The target is a bacterial protein of the single-strand binding protein family: MQKEMLNINGNLINEVEIKVIKGKDGEVKAANFTLFRKMGKVGEKKKEYINCNVYGEKVEFTKEFEKGDFIHVFGYFKEVKKEDKSYRNFIVKHLNKADKTVNEEEE

The starting binder is a nanobody of 121 residues: EVQLVESGGRLVRTGGSLRLSCAASGDISRIVLYGWFRQAPGKEREVVAEIFSAGSITWHADFVKGRFTISRDNAKNTVYLQMNSLKPEDTAVYYCAADTLGGAGEIEKHWGQGTQVTVSS

In silico complex, binder last:
Amino acid sequence: MQKEMLNINGNLINEVEIKVIKGKDGEVKAANFTLFRKMGKVGEKKKEYINCNVYGEKVEFTKEFEKGDFIHVFGYFKEVKKEDKSYRNFIVKHLNKADKTVNEEEE
Amino acid sequence: EVQLVESGGRLVRTGGSLRLSCAASGDISRIVLYGWFRQAPGKEREVVAEIFSAGSITWHADFVKGRFTISRDNAKNTVYLQMNSLKPEDTAVYYCAADTLGGAGEIEKHWGQGTQVTVSS
């Protein structure tokens, strides 16, 4: 089964939530966080919230993230159904942060 | 429960300036983004500007860039829209909005009642 891998850049809007879950081979760390971005054509840009999940050793890298950080994630979307609702999570395979976002509206 | 109350809308002349305010109250700790939207008669509501609740990162629609500025005060409970070089086409009801983030990553949008801005020739 082939997954479409994507590169997404966005700003972190909440504190990373880290927990330990039961995996196939014992306990696994998991991190959850949400990114915000504007995308689309100039004049037609739309905001998008991307709910991200990170598993395993890469969770340690997320501990340095702070709200507002510009984050790059590489991974794929997975549809999740719960209680008759459908939403999608972004399963992160690689990630990194920049020290700043380029933004003209700082005050 | 999140409540948003706008104020400051009034009649102004072309070329004039106006500052809108939005006071947020209630369960504001879950707010991640504030915004100003507007709706002119016969048109769809459109985003004007947005600002992160956690900082000063902002975004402005192209049609208002250089003329309108979204900001927050240090208390982080009030959002402003400074409108300069006003034009008749800026005439609309202006709405304050807030996005809240739930524990499962769900986003809910909350709206104020709106404040009328009218720009005369």
């Amino acid at each position: 089964m082939q997954k479409e891998m994507l590169n997404i850049n966005g700003n972190l809007i909440n504190e990373v939530e880290i927990k330990v879950i039961k995996g196939k081979d014992g306990e696994v760390k998991a991190a959850n966080f949400t990114l915000f971005r504007k995308m689309g054509k100039v004049g037609e840009k739309k905001k998008e919230y991307i709910n991200c999940n990170v598993y395993g050793e890469k969770v340690e890298f997320t501990k340095e993230f702070e709200k507002g950080d510009f984050i790059h994630v590489f991974g794929y979307f997975k549809e999740v159904k719960k209680e008759d609702k459908s939403y999608r999570n972004f399963i992160v395979k690689h990630l990194n942060k920049a020290d700043k976002t380029v933004n003209e509206e700082e005050e | 429960e999140v409540q948003l109350v706008e104020s400051g809308g009034r009649l102004v002349r072309t070329g004039g300036s106006l500052r809108l305010s939005c006071a947020a109250s209630g369960d504001i700790s879950r707010i991640v983004l504030y915004g100003w939207f507007r709706q002119a008669p016969g048109k769809e509501r459109e985003v004007v500007a947005e600002i992160f609740s956690a900082g000063s990162i902002t975004w402005h629609a192209d049609f208002v860039k250089g003329r309108f500025t979204i900001s927050r005060d240090n208390a982080k409970n009030t959002v402003y829209l400074q409108m300069n070089s006003l034009k008749p086409e800026d005439t609309a009801v202006y709405y304050c909005a807030a996005d809240t983030l739930g524990g499962a990553g769900e986003i809910e949008k909350h709206w104020g009642q709106g404040t009328q801005v009218t720009v005369s020739s």

The site lies mostly on the target's strands, where I13, F36 and Y49 offer nonpolar surface among asparagines and the positively charged K38 and K47. Numbering is sequential along each chain and follows no antibody scheme. All structures and outcomes here are computed predictions, not measurements. Each design applies its swaps to the best one so far, called the template.

## Design 1: position 99

D99, in the binder's CDR3 loop, forms a salt bridge with target K47 and both hydrogen-bonds to and rests against target Y49. What does D99S do?

Result: It ranks far lower, with no reliable pose. Serine is shorter and uncharged, so it probably cannot maintain these interactions.

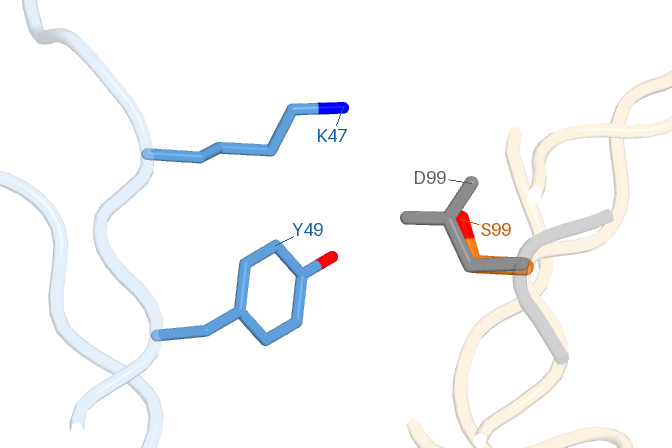
D99S beside target K47 and Y49, with the old side chain gray, the new one orange and target residues blue. The close-ups each come from a single predicted structure, whose polar contacts are dashed; the text goes by what most predictions agree on, which may be fewer bonds.

## Design 2: positions 33, 58, 104 and 107

Binder L33 lies against target F36 and K47, and I107 against target Y49. A104 grazes target N51, while T58 has no steady partner. How does L33V+T58K+A104Y+I107W fare?

Result: The calculation strongly disfavors it and cannot place the binder confidently. The new aromatic rings may crowd the interface, though no swap is tested alone.

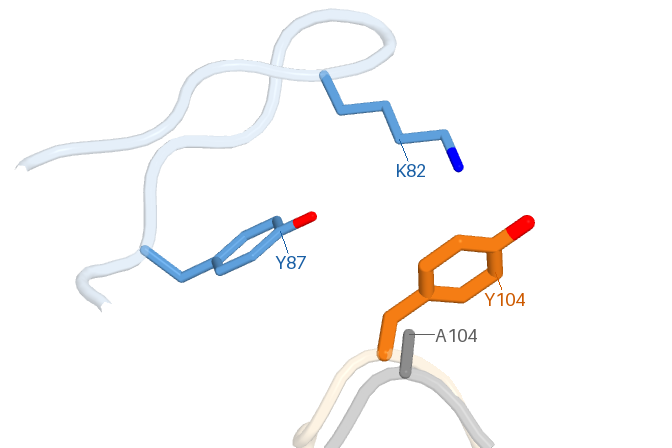
A104Y laid onto the template's pose, with target K82 and Y87.

## Design 3: positions 56 and 105

Neither S56 nor G105 of the binder holds a steady contact. Does S56G+G105R matter?

Result: It ranks higher and becomes the template. R105 forms a salt bridge with target E17, hydrogen-bonds to target N32 and lies against N32 and N51. G56 has no steady partner, but nearby I57 now reaches target N11. The arginine's reach plausibly helps, as may added flexibility in CDR2.

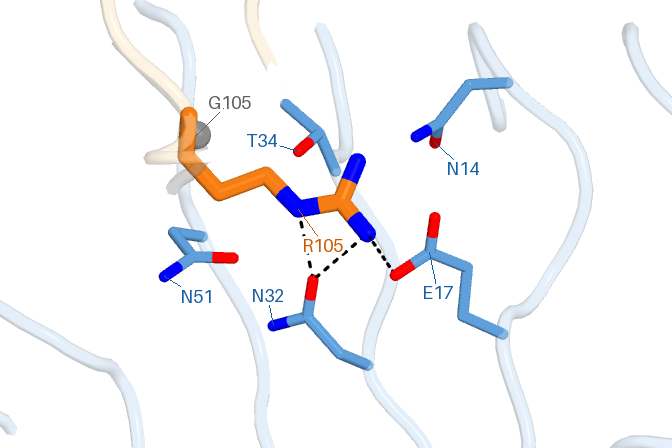
G105R with target N14, E17, N32, T34 and N51.

## Design 4: positions 52 and 105

Binder F52 covers target N11, I13 and F36, while R105 pairs with target E17. What follows from F52S+R105E?

Result: The design ranks much lower, and its placement is uncertain. Lost nonpolar packing, the reversed charge or both could be responsible.

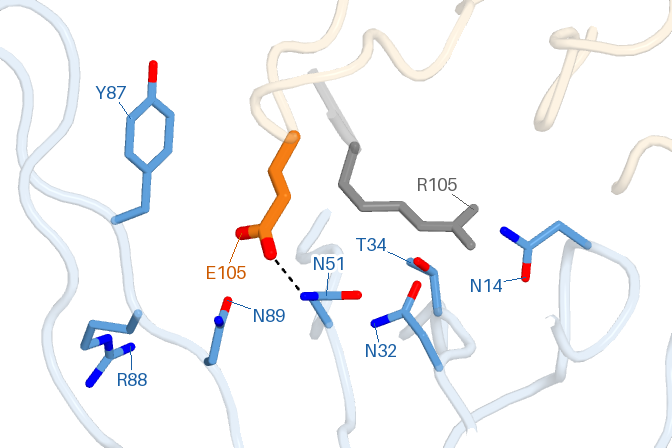
R105E among target residues including N32, T34 and N51.

## Design 5: position 57

I57, in CDR2, rests on target N11 and G68. How does I57D compare?

Result: It is heavily disfavored, and no dependable pose emerges. In this template, aspartate apparently gains too little to offset the loss of isoleucine's packing.

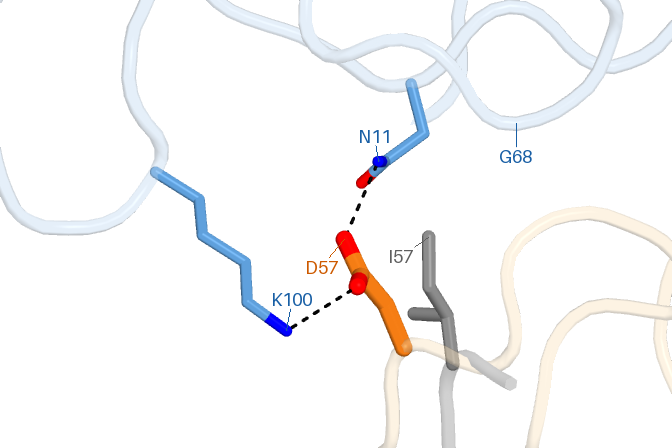
I57D with target N11, G68 and K100.

## Design 6: position 52

The ring of F52, in CDR2, touches target N11, I13 and F36. What happens with F52L?

Result: The calculation favors it, and the swap is kept. L52 still meets target N11 and F36 but gives up I13. The contacts alone do not explain the gain; a smaller hydrophobic side chain may simply fit more easily.

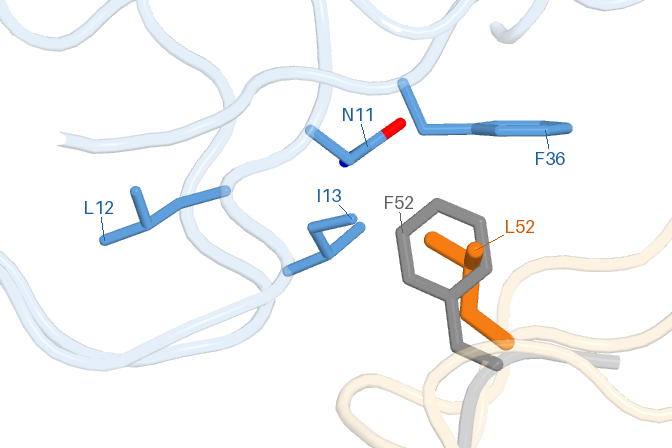
F52L with target N11, L12, I13 and F36.

## Design 7: positions 32, 52, 59 and 107

Binder V32 meets target I13, L52 meets target N11 and F36, W59 meets target F36 and K38, and I107 meets target Y49. Where does V32F+L52Y+W59Y+I107M rank?

Result: Far below the template, without a trustworthy pose. Four packing residues change together, and the larger rings at 32 and 52 may lack room.

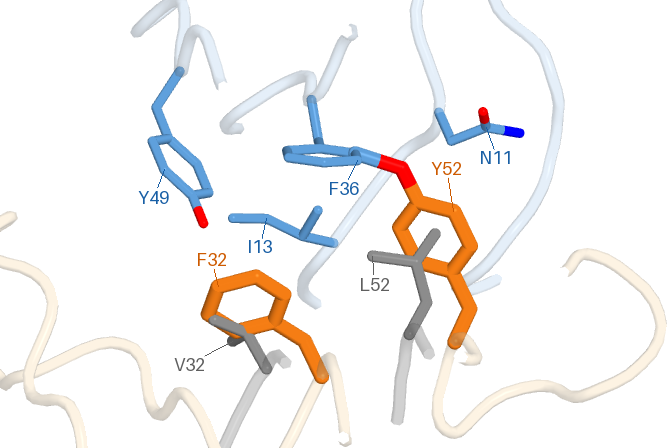
L52Y and V32F with target N11, I13, F36 and Y49.

## Design 8: positions 101 and 109

In CDR3, L101 touches target N14, and K109 sits near target K47. What is the effect of L101I+K109Q?

Result: This design ranks higher and is the new template. I101 settles against target T34, and Q109 only brushes target K47. Less repulsion between lysines is a likely contributor, although it cannot be separated from the altered packing.

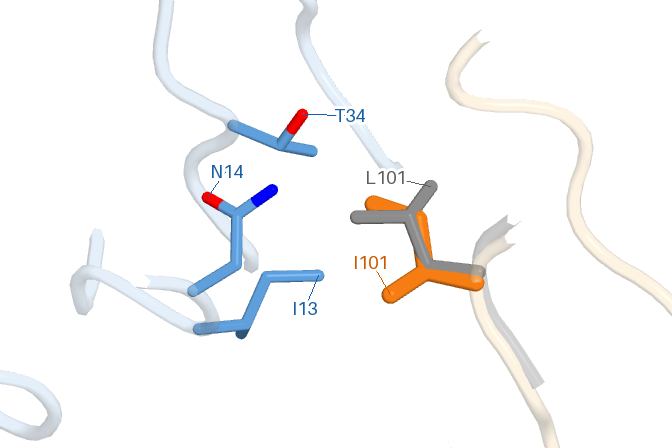
L101I with target I13, N14 and T34.

## Design 9: positions 33 and 105

Binder L33 leans on target F36, and R105 engages target E17, N32 and N51. How does L33G+R105W do?

Result: It ranks far lower. W105 keeps contact with target N32 and N51 but forms no salt bridge. G33 has no steady contact, and binder W59 also loses target F36, so uncovering that ring may be part of the cost.

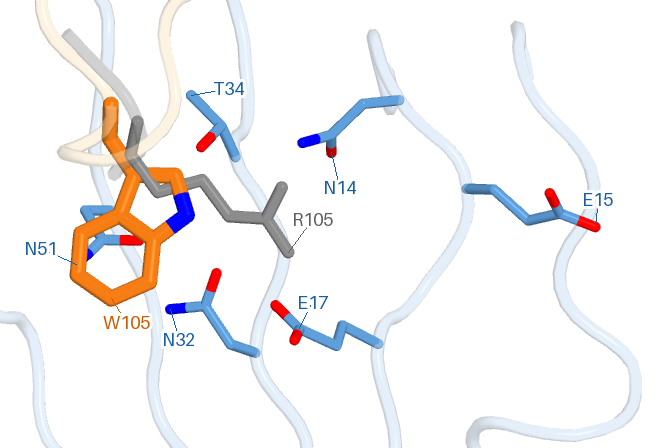
R105W among target residues including E17, N32 and N51.

## Design 10: positions 33, 54, 59 and 109

Binder L33 and W59 share target F36, and W59 also meets target K38. A54 touches target K67, and Q109 grazes target K47. What comes of L33W+A54W+W59D+Q109K?

Result: It is strongly disfavored, with no clear binding arrangement. Added bulk, the loss of W59's ring and renewed lysine repulsion are all possible causes.

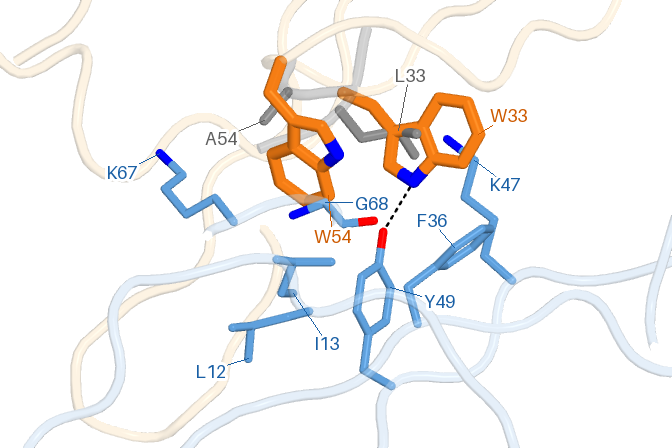
A54W and L33W among target residues including F36, K47 and K67.

## Design 11: positions 32 and 101

Binder V32 sits against target I13 and Y49, and I101 against target T34. What does V32Y+I101T change?

Result: The ranking drops sharply, and the pose is unresolved. Tyrosine may be too large at 32, while threonine offers less nonpolar surface at 101.

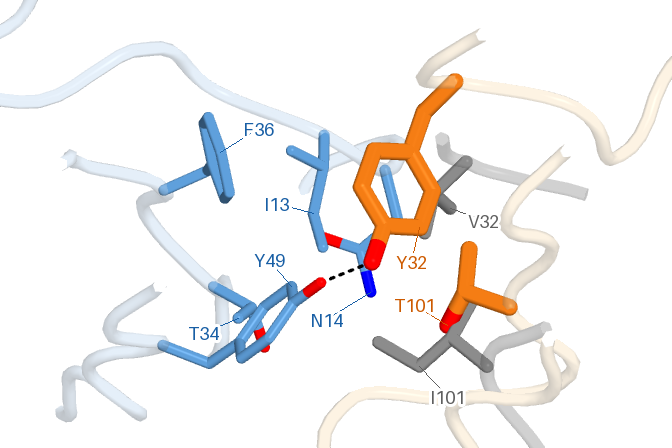
V32Y and I101T with target I13, N14, T34, F36 and Y49.

## Design 12: positions 57, 103, 105 and 109

Binder I57 touches target N11, and G103 has no steady partner. R105 engages target E17, N32 and N51, and Q109 brushes target K47. How does I57T+G103P+R105G+Q109E compare?

Result: It ranks about level, so the template stays. T57 and P103 only skim the target, and G105 loses the arginine's contacts. E109 gains a salt bridge to target K47 as binder E50 loses its own, and I101 picks up target N14. Gains and losses may cancel.

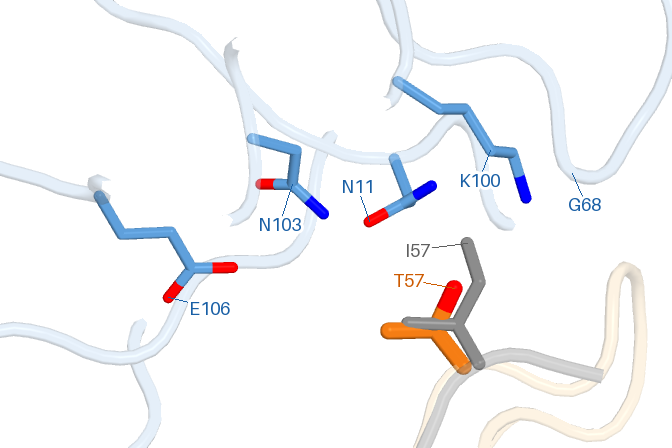
I57T among target residues including N11, G68 and K100.

## Design 13: positions 50 and 57

In CDR2, E50 forms salt bridges with target K38 and K47, and I57 rests on target N11. What about E50T+I57T?

Result: It ranks much lower and yields no convincing pose. I57T was tolerated in design 12, so suspicion falls on the lost charge at 50, though the accompanying swaps differ.

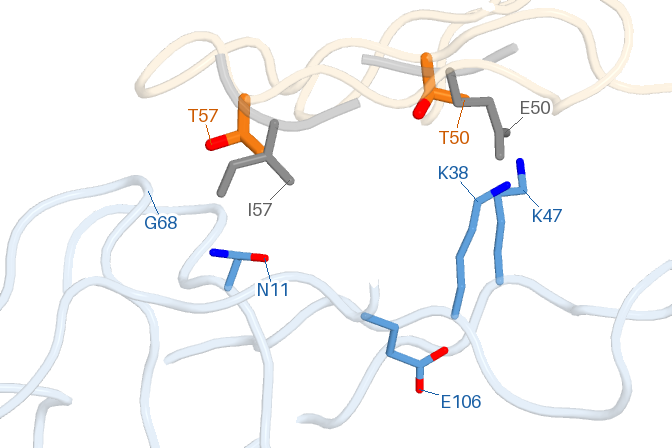
I57T and E50T among target residues including N11, K38 and K47.

## Design 14: positions 55, 57, 103 and 104

Binder I57 touches target N11, while G55, G103 and A104 lack steady contacts. Where does G55S+I57D+G103P+A104D land?

Result: It is favored and becomes the template, in a shifted pose. S55 meets target G68, D57 pairs with target K100, and D104 with target K82; P103 has no steady partner. R105 trades its salt bridge to target E17 and hydrogen bond to N32 for packing against N32 and hydrogen bonds to N53 and the C52 backbone.

I57D alone ranked far lower in an earlier template. Its value seems to depend on the surrounding residues, perhaps because they position it to pair with the lysine.

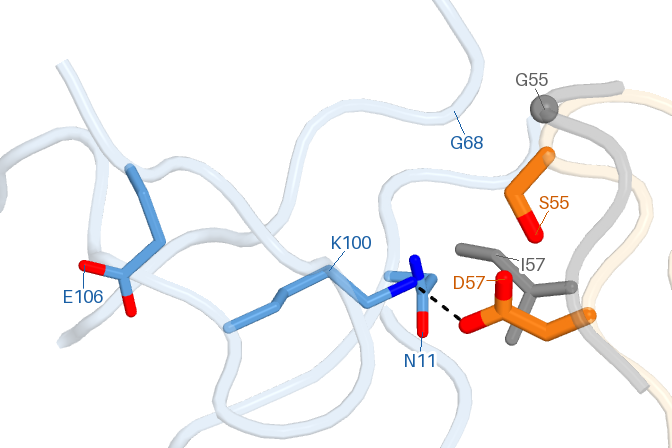
I57D and G55S with target N11, G68, K100 and E106.

## Design 15: positions 57, 99, 101 and 104

Binder D57, D99 and D104 pair with target K100, K47 and K82, respectively, and I101 contacts target N14 and T34. How does D57E+D99S+I101P+D104K fare?

Result: It ranks far lower, with no reliable placement. D99S was already costly alone, and lysine at 104 may add repulsion from target K82.

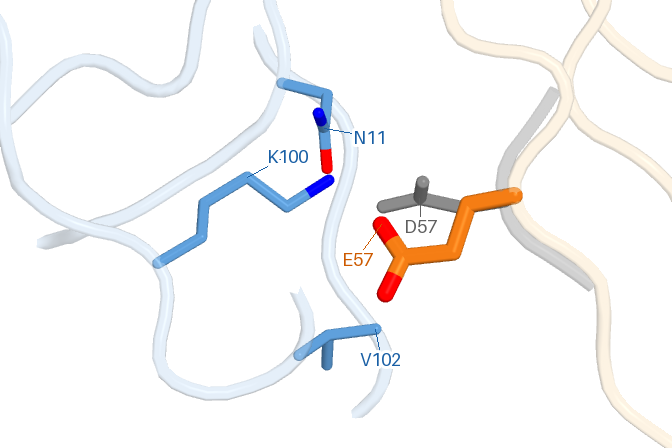
D57E laid onto the template's pose, with target N11, K100 and V102.

## Design 16: positions 50, 55, 104 and 105

Binder E50 pairs with target K38 and K47, and D104 with target K82. S55 touches target G68, and R105 hydrogen-bonds to target N53 and the backbone of F33 and C52. What does E50R+S55F+D104K+R105N do?

Result: The calculation strongly disfavors it and leaves the pose in doubt. Placing positive charges opposite target lysines is a likely cause, though the other swaps may contribute.

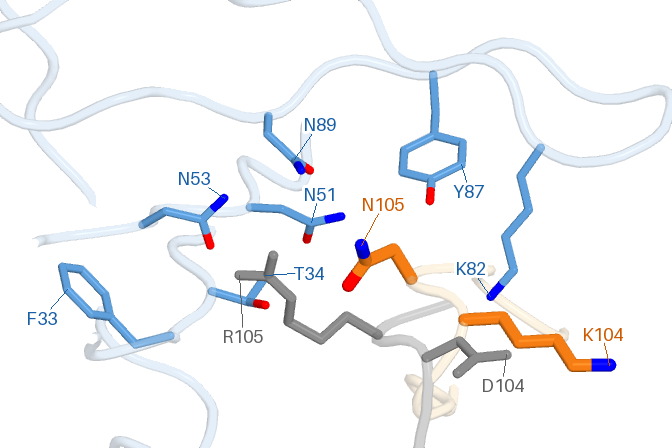
R105N and D104K laid onto the template's pose, among target residues including F33, N51, N53 and K82.

## What the predictions favor

Design 14 is the overall best and ranks far higher than the start. It carries F52L+G55S+S56G+I57D+L101I+G103P+A104D+G105R+K109Q.

Its sequence is: EVQLVESGGRLVRTGGSLRLSCAASGDISRIVLYGWFRQAPGKEREVVAEILSASGDTWHADFVKGRFTISRDNAKNTVYLQMNSLKPEDTAVYYCAADTIGPDREIEQHWGQGTQVTVSS

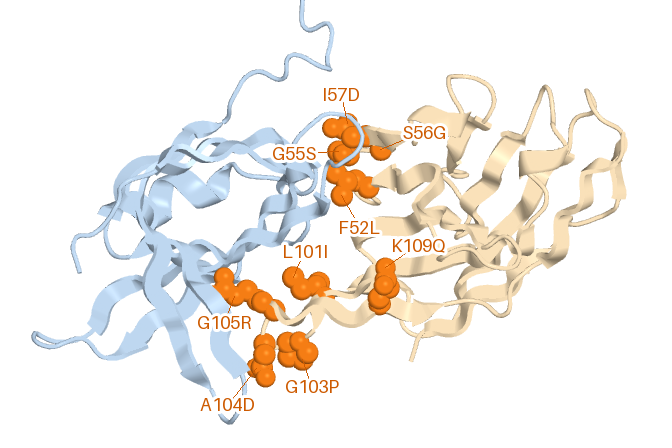
The final complex, with the target pale blue, the binder pale orange and side chains that differ from the start as orange spheres.

The predictions favor a close-fitting hydrophobic center. Binder V32, L33, L52, W59 and I107 cover target I13, F36 and Y49, while I101 meets target N14 and T34. Leucine is preferred to phenylalanine at 52.

Around this center, they favor acidic side chains facing the target's lysines: binder E50 and D99 at the K38 and K47 patch and, in the final pose, binder D57, D104 and E106 opposite K100, K82 and K85. Aspartate at 57 appears to suit only some contexts. Binder R105 supplies hydrogen bonds, although one combination loses it without a drop in rank.

The swaps to avoid are those that remove the acid at binder position 99 and, on evidence from combined swaps only, those that put large rings at 32 or 33, strip the packing at 33, 52 or 59, or place positive charge at 50, 104 or 109.